# A nanobody against a Hyphomicrobiales cytochrome c domain-containing protein

The surface this nanobody covers is a helical stretch, rich in asparagine and glutamine, and the loop that follows it. The target is a cytochrome c domain-containing protein from Hyphomicrobiales. All structures here are computed, and changes in binding come from a model's assessment of each mutant's interface, not from measurement.

Target sequence: MRVKTFGVSLALGMVISAGAAFAEAGPYSQKQAEDGKTKFNNHCAQCHRPNLAGGTGPALTGDEFKKKWAGKPVAELQTYIHEKMPQNAPGSLGDDQLDPITAFILSKNGVQPGDKDLTKDSSSAQFPK

Starting nanobody: QVQLQESGGGLEQAGDSLRLSCAASGLIPNVYMAGWFRQAPGKEREFVAYIEIDSGETYYTNSVKGRFTISRDNAKNTVYLQMNSLKPEDTAVYYCARFAPGPGSSYGIPYTYWGQGTQVTVSS

The two are predicted to dock like this:
């Protein structure tokens, strides 16, 4: 019999909701993402649009973008941007711009903020699947 | 070659209003966004406002939100920046820009048409 069913469990599943209500802190702060929006508009929106929908450059949200980066460390995205972007001046952005910009992109892709700023040392966080 | 020409800059008092205009000398094909940037002495040029051509959607840097309004008149091929409630920190050279795919390639090489800039000075 399948108790089991039970599901019960489910009940306690709510427990989980309570216990799991400890939302895991995300890899960037909300303030950092707000700063990143400004820096994105200074350096990136010309090609990717302010809404990340893409223009002459690819979209930075949506299914194709998520498929490319899903499950990869955020550090891989940071490295790519640092080495390859902006296209007319690759490598020109320092960490003080890159980290907030990366935080902003994460915030537009469903990644929740946390209490700490994203840095190179904390960028092992993974892009959502 | 198409040129952008700003006008309307000047000396203003804090709290005053000023309207900048940016006219293009000809048609730039496939412009998808226009904008205003500003550069204060010793600082990098920073984004002030964008307007998307197709949607009309506007974006502003936080320090000007609620005070500045970007708009466009397609018939006059002109982009405007209405600057209300001016502050001394708005003092800068203001540049307009049009963003388009580069000549001969519409796919991956963006090209920015810049104006020459107009000085805005706000005294306290």
């Amino acid at each position: 019999m399948r108790v089991k069913t039970f599901g019960v469990s489910l009940a306690l599943g709510m427990v989980i909701s309570a216990g799991a209500a400890f939302a895991e802190a995300g890899p960037y702060s909300q303030k950092q993402a707000e700063d990143g929006k400004t820096k994105f508009n200074n350096h990136c929106a010309q090609c990717h649009r302010p809404n990340l929908a893409g223009g002459t450059g690819p979209a930075l949200t949506g299914d194709e973008f998520k498929k490319k980066w899903a499950g990869k460390p955020v550090a891989e995205l940071q490295t790519y941007i640092h080495e390859k972007m902006p296209q007319n001046a690759p490598g020109s952005l320092g960490d003080d711009q890159l980290d907030p910009i990366t935080a902003f992109i994460l915030s537009k892709n469903g990644v929740q903020p946390g209490d700490k700023d994203l840095t190179k040392d904390s960028s092992s966080a993974q892009f959502p699947k | 070659q198409v040129q952008l020409q700003e006008s309307g800059g000047g000396l203003e008092q804090a709290g005053d209003s000023l309207r900048l205009s940016c006219a293009a000398s000809g048609l730039i094909p496939n412009v998808y966004m226009a904008g205003w940037f500003r550069q204060a002495p010793g600082k990098e040029r920073e984004f002030v406002a964008y307007i998307e051509i197709d949607s009309g959607e506007t974006y502003y840097t936080n320090s000007v939100k609620g005070r500045f309004t970007i708009s466009r008149d397609n018939a006059k091929n002109t982009v405007y920046l209405q600057m209300n409630s001016l502050k001394p920190e708005d003092t800068a050279v203001y540049y307009c820009a049009r963003f388009a795919p580069g000549p001969g390639s519409s796919y991956g090489i963006p090209y920015t048409y810049w104006g020459q800039g107009t000085q805005v000075t706000v005294s306290s």

Numbering is sequential along each chain, with no antibody scheme applied. Every mutation is in the nanobody, and each mutant is compared with the parent, the best design so far.

## p.Tyr59Gly

Tyr59, in CDR2, rests against the target's Pro50. Replacing it with glycine is expected to reduce affinity sharply, and the parent stays. The mutant has no reliable pose to inspect. Aromatic rings pair well with proline, so losing that cover is a likely cause, though glycine may also loosen the strand.

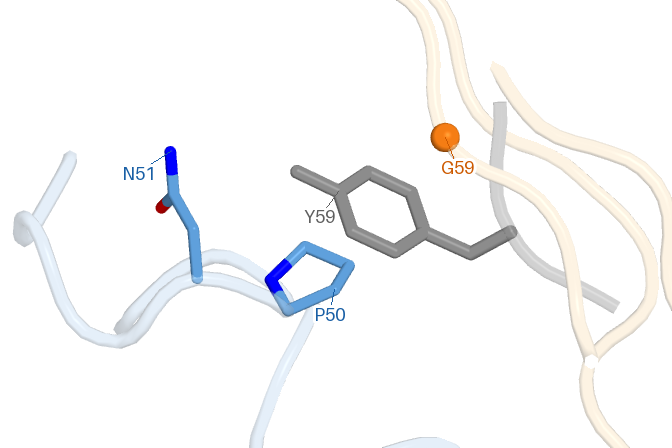
p.Tyr59Gly near target Pro50 and Asn51, with the old side chain in gray, the new residue in orange and the target's residues in blue. In every panel, a dashed line is a polar contact in that particular model; the text counts only contacts that most of the models share.

## p.Tyr107Phe

Tyr107, in CDR3, only grazes the target's Thr56. The mutant performs about like the parent in silico and is not kept. Phenylalanine brushes target Gln87 instead, suggesting that the hydroxyl contributes little.

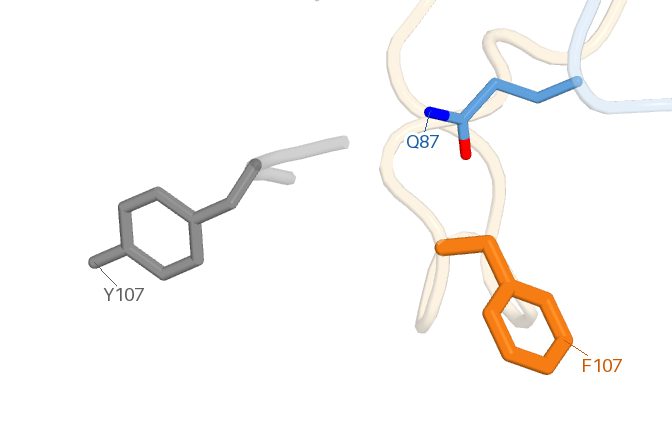
p.Tyr107Phe beside target Gln87, with the old binder superimposed on the new pose.

## p.Tyr50Leu + p.Pro110Leu

Tyr50, in CDR2, hydrogen-bonds to the backbone of target Asn41 and lies against Asn41, Ala45 and Pro50. Pro110, in CDR3, contacts target Cys47. The double mutant is predicted to bind more weakly and is dropped. Its pose is uncertain. Leucine cannot make the tyrosine's hydrogen bond, a plausible cost, but this mutant does not separate the two mutations.

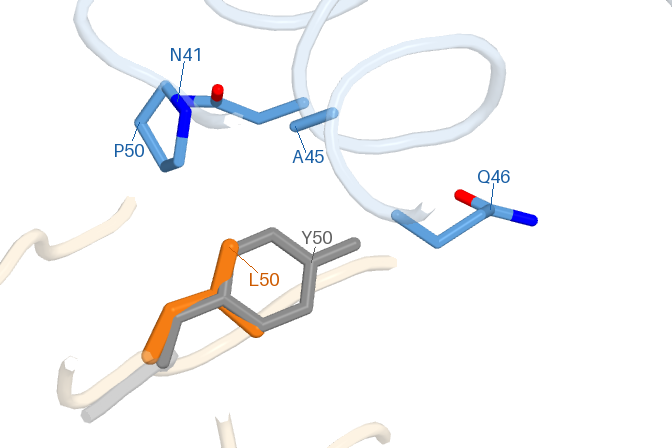
p.Tyr50Leu with target Asn41, Ala45, Gln46 and Pro50.

## p.Glu52Val

Glu52, in CDR2, sits at the fringe of target Arg49, Pro50 and Asn51. Predicted affinity hardly moves with valine, so the parent is retained. Val52 just reaches Arg49, and the nanobody's Tyr32 loses its contact with that arginine. The glutamate apparently gains little from the positive charge nearby.

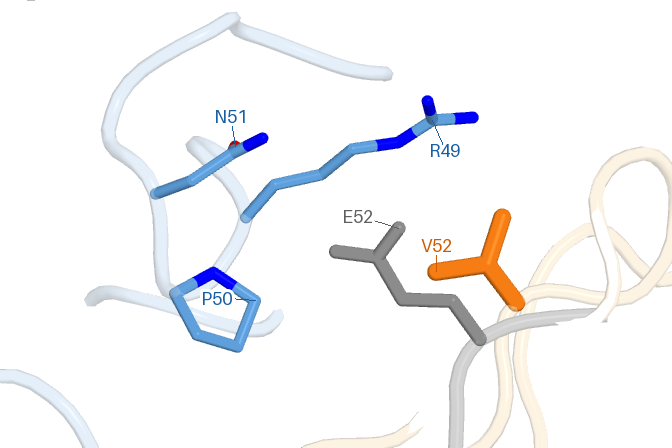
p.Glu52Val next to target Arg49, Pro50 and Asn51.

## p.Tyr50Ala + p.Tyr107Arg

Tyr50 bonds to the target's Asn41 backbone and covers Ala45 and Pro50, while Tyr107 skims Thr56. This pair underperforms badly in silico and is discarded. No dependable pose emerges. Alanine removes both ring and hydroxyl from a well-connected position, making it the likelier culprit, although the arginine may contribute.

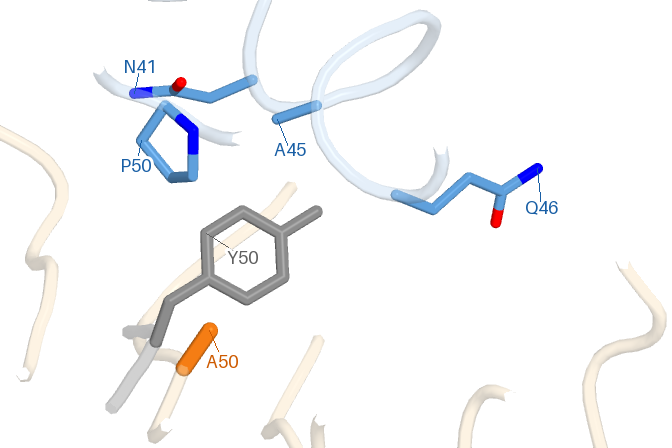
p.Tyr50Ala facing target Asn41, Ala45, Gln46 and Pro50.

## p.Pro101Lys

Pro101, in CDR3, leans on the target's Thr56. Lysine here is expected to enhance affinity, and the mutant becomes the parent. Lys101 keeps the Thr56 contact, and the nanobody's Gly108 gains a backbone-to-backbone hydrogen bond with the same threonine. No salt bridge appears, so the benefit may come from releasing proline's constraint and letting CDR3 settle against the target loop.

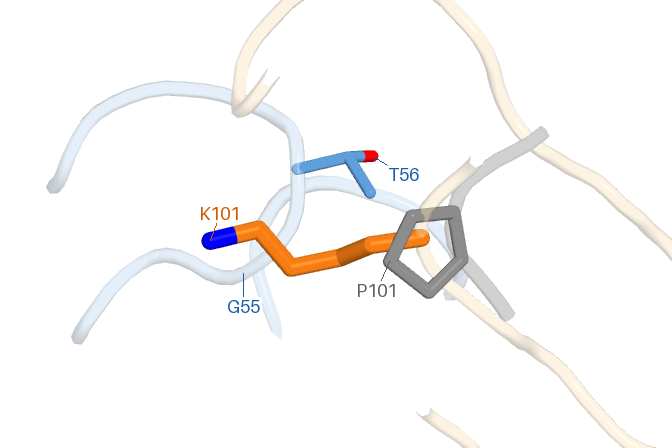
p.Pro101Lys alongside target Gly55 and Thr56.

## p.Tyr111Glu

Tyr111, in CDR3, has no consistent contact with the target. The mutant is level with the parent in silico and is not carried forward. Glutamate finds no steady partner either, which probably explains why so different a side chain is tolerated.

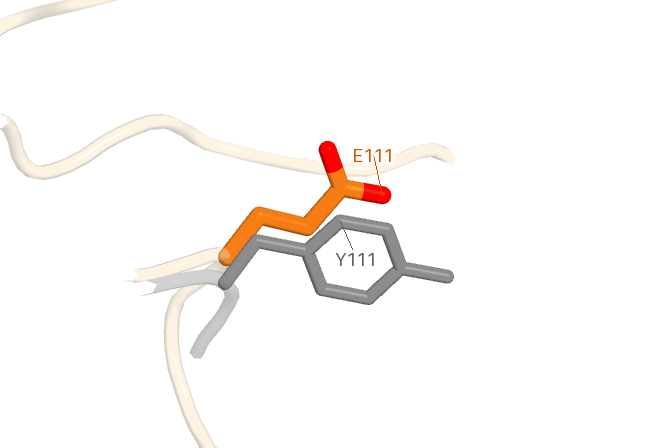
p.Tyr111Glu, with no target residue near enough to be drawn.

## p.Glu52Arg + p.Phe99Met

Glu52 lightly touches target Arg49 and Asn51, and Phe99, in CDR3, presses against target Gln46. Much weaker binding is predicted for the pair, leaving the parent unchanged. The model cannot place the mutant with confidence. Arg52 would bring a positive charge toward Arg49, and methionine lacks the flat face that phenylalanine offers Gln46. Either or both could be responsible.

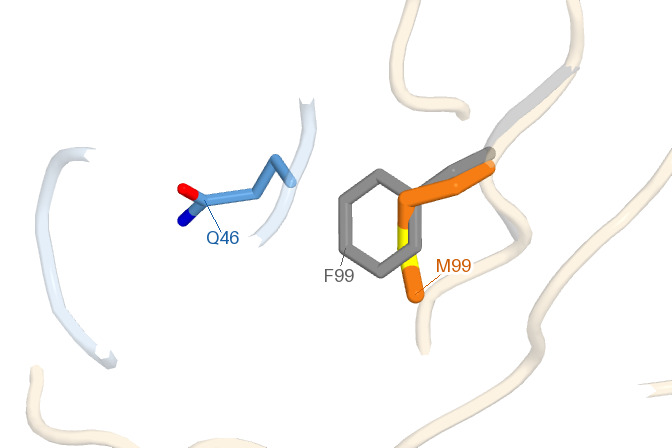
p.Phe99Met near target Gln46, with the mutant superimposed on the earlier design's pose.

## p.Met33Gln + p.Tyr107Arg

Met33, in CDR1, contacts the target's Pro50, and in this parent Tyr107 lies against target Pro58. Together the mutations are expected to reduce affinity, and neither is kept. Gln33 hydrogen-bonds to the backbone of target Ala45, Arg107 grazes Thr56 and Gln87, and the nanobody's Tyr32 picks up Gly55. The new contacts may not repay the lost nonpolar packing against the prolines, but the cost cannot be assigned to one mutation.

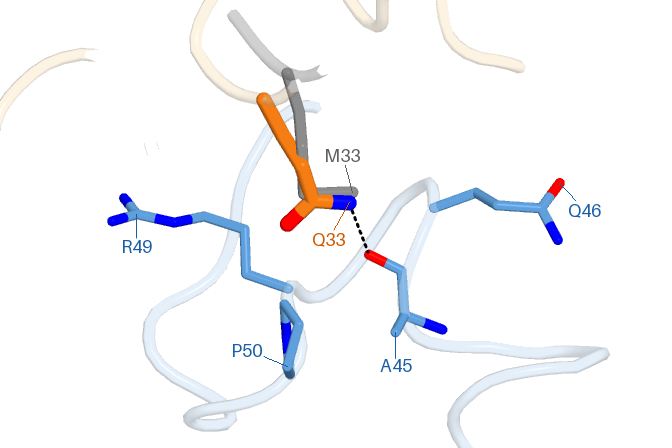
p.Met33Gln among target Ala45, Gln46, Arg49 and Pro50.

## p.Glu52Asp + p.Gly108Ser

Glu52 makes only glancing contact with target Arg49 and Asn51, while Gly108 shares a backbone hydrogen bond with target Thr56. The mutant outperforms the parent in silico, and both mutations are carried forward.

Asp52 forms a salt bridge with Arg49, and so does the nanobody's Asp54. Its Tyr32 gains contact with target Gly55, and its Met33 with Gln46. Ser108 gives up the Thr56 bond and merely brushes Gln87. The shorter acid may hold its carboxylate where the arginine can use it, though this pair alone cannot establish which mutation helps.

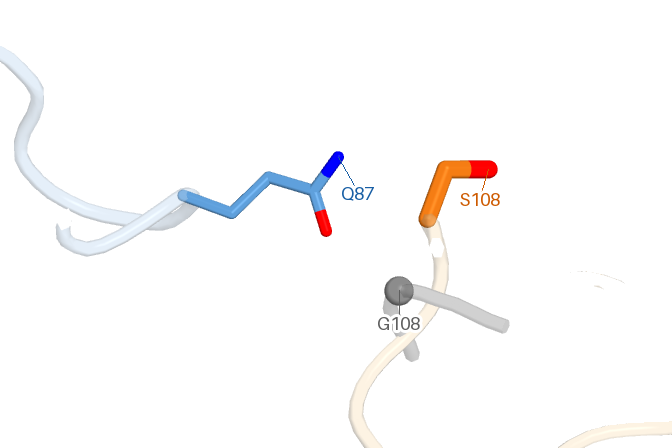
p.Gly108Ser close to target Gln87.

## p.Tyr107Gly + p.Ser108Gly

Tyr107 now rests on target Gly57 and Pro58, with Ser108 at the edge of Gln87. Two glycines leave predicted affinity essentially unchanged, and the parent stands. Gly107 barely reaches Gln87, while Gly108 regains a backbone hydrogen bond to Thr56. Either that bond offsets the lost ring, or neither side chain matters much.

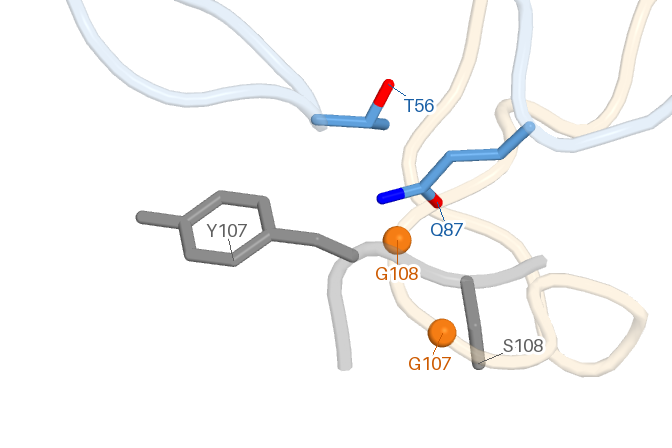
p.Tyr107Gly + p.Ser108Gly with target Thr56 and Gln87, the old binder overlaid on the new pose.

## p.Asp52Asn

Asp52 is in a salt bridge with the target's Arg49. With asparagine, the nanobody is predicted to bind far more weakly, and the mutation is rejected. The pose shifts, and Asn52 has only a faint contact with the arginine. Since the two side chains are almost the same shape, the loss points to the missing charge.

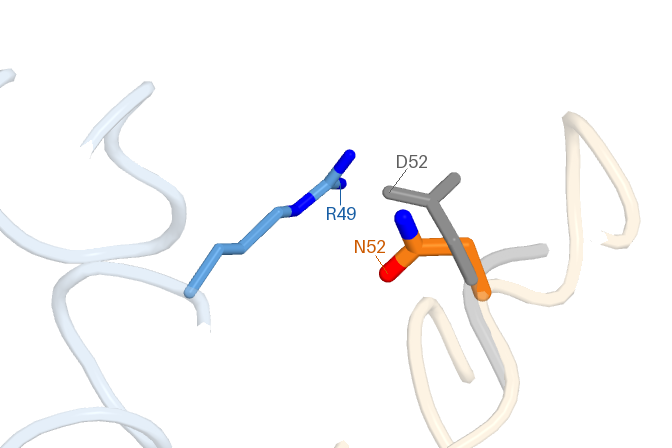
p.Asp52Asn opposite target Arg49.

## p.Asp52Ser

Here serine replaces the aspartate that pairs with target Arg49. The mutant underperforms in silico, so Asp52 stays. Ser52 scarcely touches the arginine, again suggesting that a neutral polar group cannot stand in for the salt bridge. The contacts do not explain why serine costs less than asparagine. Glutamate has the charge but forms no bridge, which may be why exchanging it for valine made little difference.

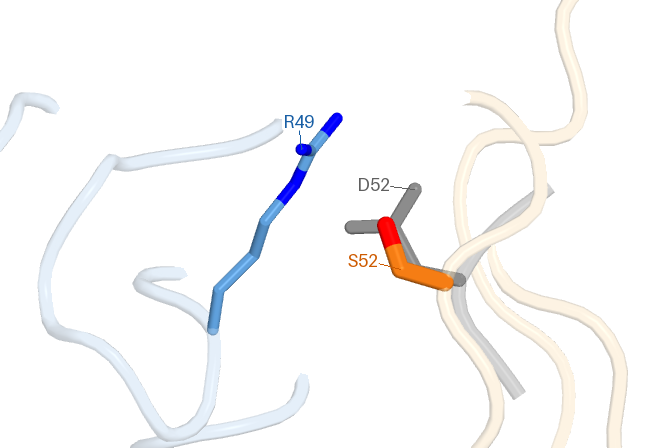
p.Asp52Ser opposite target Arg49.

## p.Pro110Leu

Pro110 sits against target Cys47 and Thr56. On its own, leucine is predicted to make the nanobody bind more tightly, and this mutant becomes the parent.

Leu110 keeps those contacts and extends to Gln46, which also gains a hydrogen bond from the nanobody's Tyr50. The nanobody's Met33 loses Gln46, and its Tyr107 loses Pro58. The larger nonpolar side chain probably fills the space between helix and loop better. This makes p.Tyr50Leu the likelier cause of the earlier loss with p.Tyr50Leu + p.Pro110Leu, although the parent was different then.

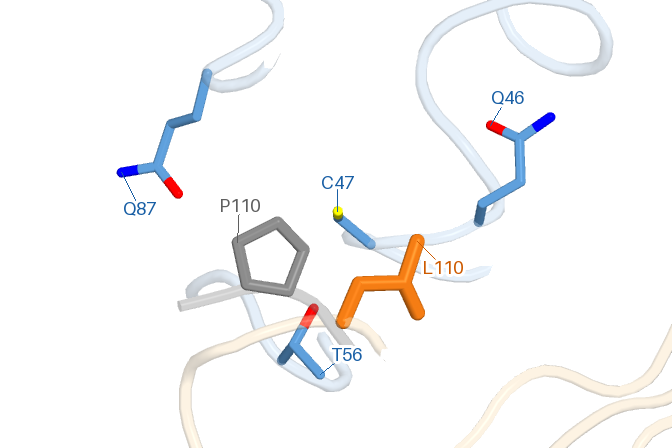
p.Pro110Leu with target Gln46, Cys47, Thr56 and Gln87.

## p.Tyr32Met + p.Tyr50Leu

Tyr32, in CDR1, hydrogen-bonds to the backbone of target Gln46 and Thr56 and lies along Arg49, Gly55 and Thr56. Tyr50 bonds to Gln46 and the Asn41 backbone while covering Asn41, Ala45 and Pro50. A large drop in affinity is expected for the double mutant, which is not kept. No trustworthy pose is found. Both replacements remove a ring and a hydroxyl, so packing and hydrogen bonds are probably lost together, in unknown shares.

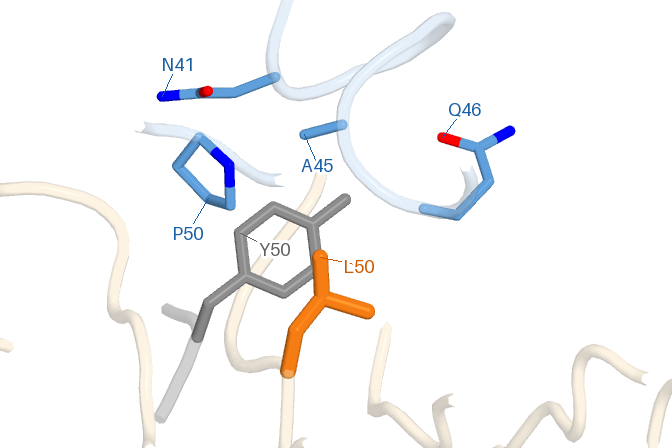
p.Tyr50Leu beside target Asn41, Ala45, Gln46 and Pro50.

## The resulting design

The best design carries p.Glu52Asp + p.Pro101Lys + p.Gly108Ser + p.Pro110Leu. It outperforms the starting nanobody by a wide margin in silico, and its modelled interface is moderately confident.

Final nanobody: QVQLQESGGGLEQAGDSLRLSCAASGLIPNVYMAGWFRQAPGKEREFVAYIDIDSGETYYTNSVKGRFTISRDNAKNTVYLQMNSLKPEDTAVYYCARFAKGPGSSYSILYTYWGQGTQVTVSS

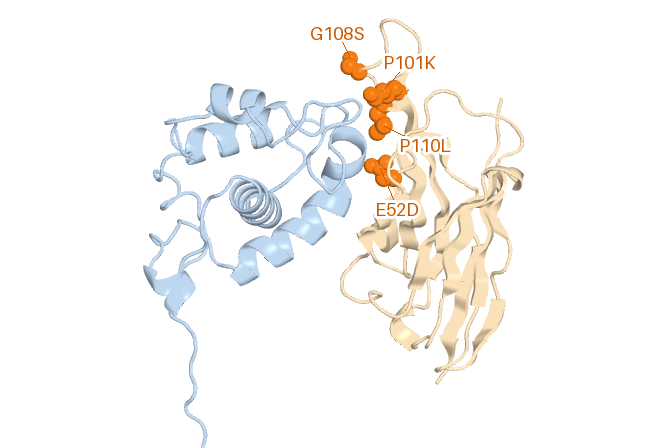
The whole final complex, with the target in pale blue, the nanobody in pale orange and the side chains that differ from the start as orange spheres.

## What this target wants from a binder

The predictions favor aromatic cover over the target's helix and Pro50. On the nanobody, Tyr59 has the most direct support, and every mutant lacking Tyr50 underperforms, though each carries a second mutation. Tyr32, Met33 and Phe99 also look worth keeping, but are only tested in pairs. Framework Phe47 contacts target Asn41 and Asn42, and framework Lys65 remains near the like-charged target Lys37. Neither is tested.

Opposite target Arg49, the predictions favor a short acid, Asp52, accompanied by Asp54. In CDR3 they prefer lysine to proline at 101, against target Gly55 and Thr56, and leucine to proline at 110, against Gln46, Cys47 and Thr56. Position 111 accepts glutamate, and 107 and 108 tolerate glycines together, although both mutants containing Arg107 underperform.

The changes to avoid, on these predictions, are stripping rings from the interface tyrosines at 32, 50 and 59, neutralizing Asp52, and probably placing a positive charge next to the target's Arg49.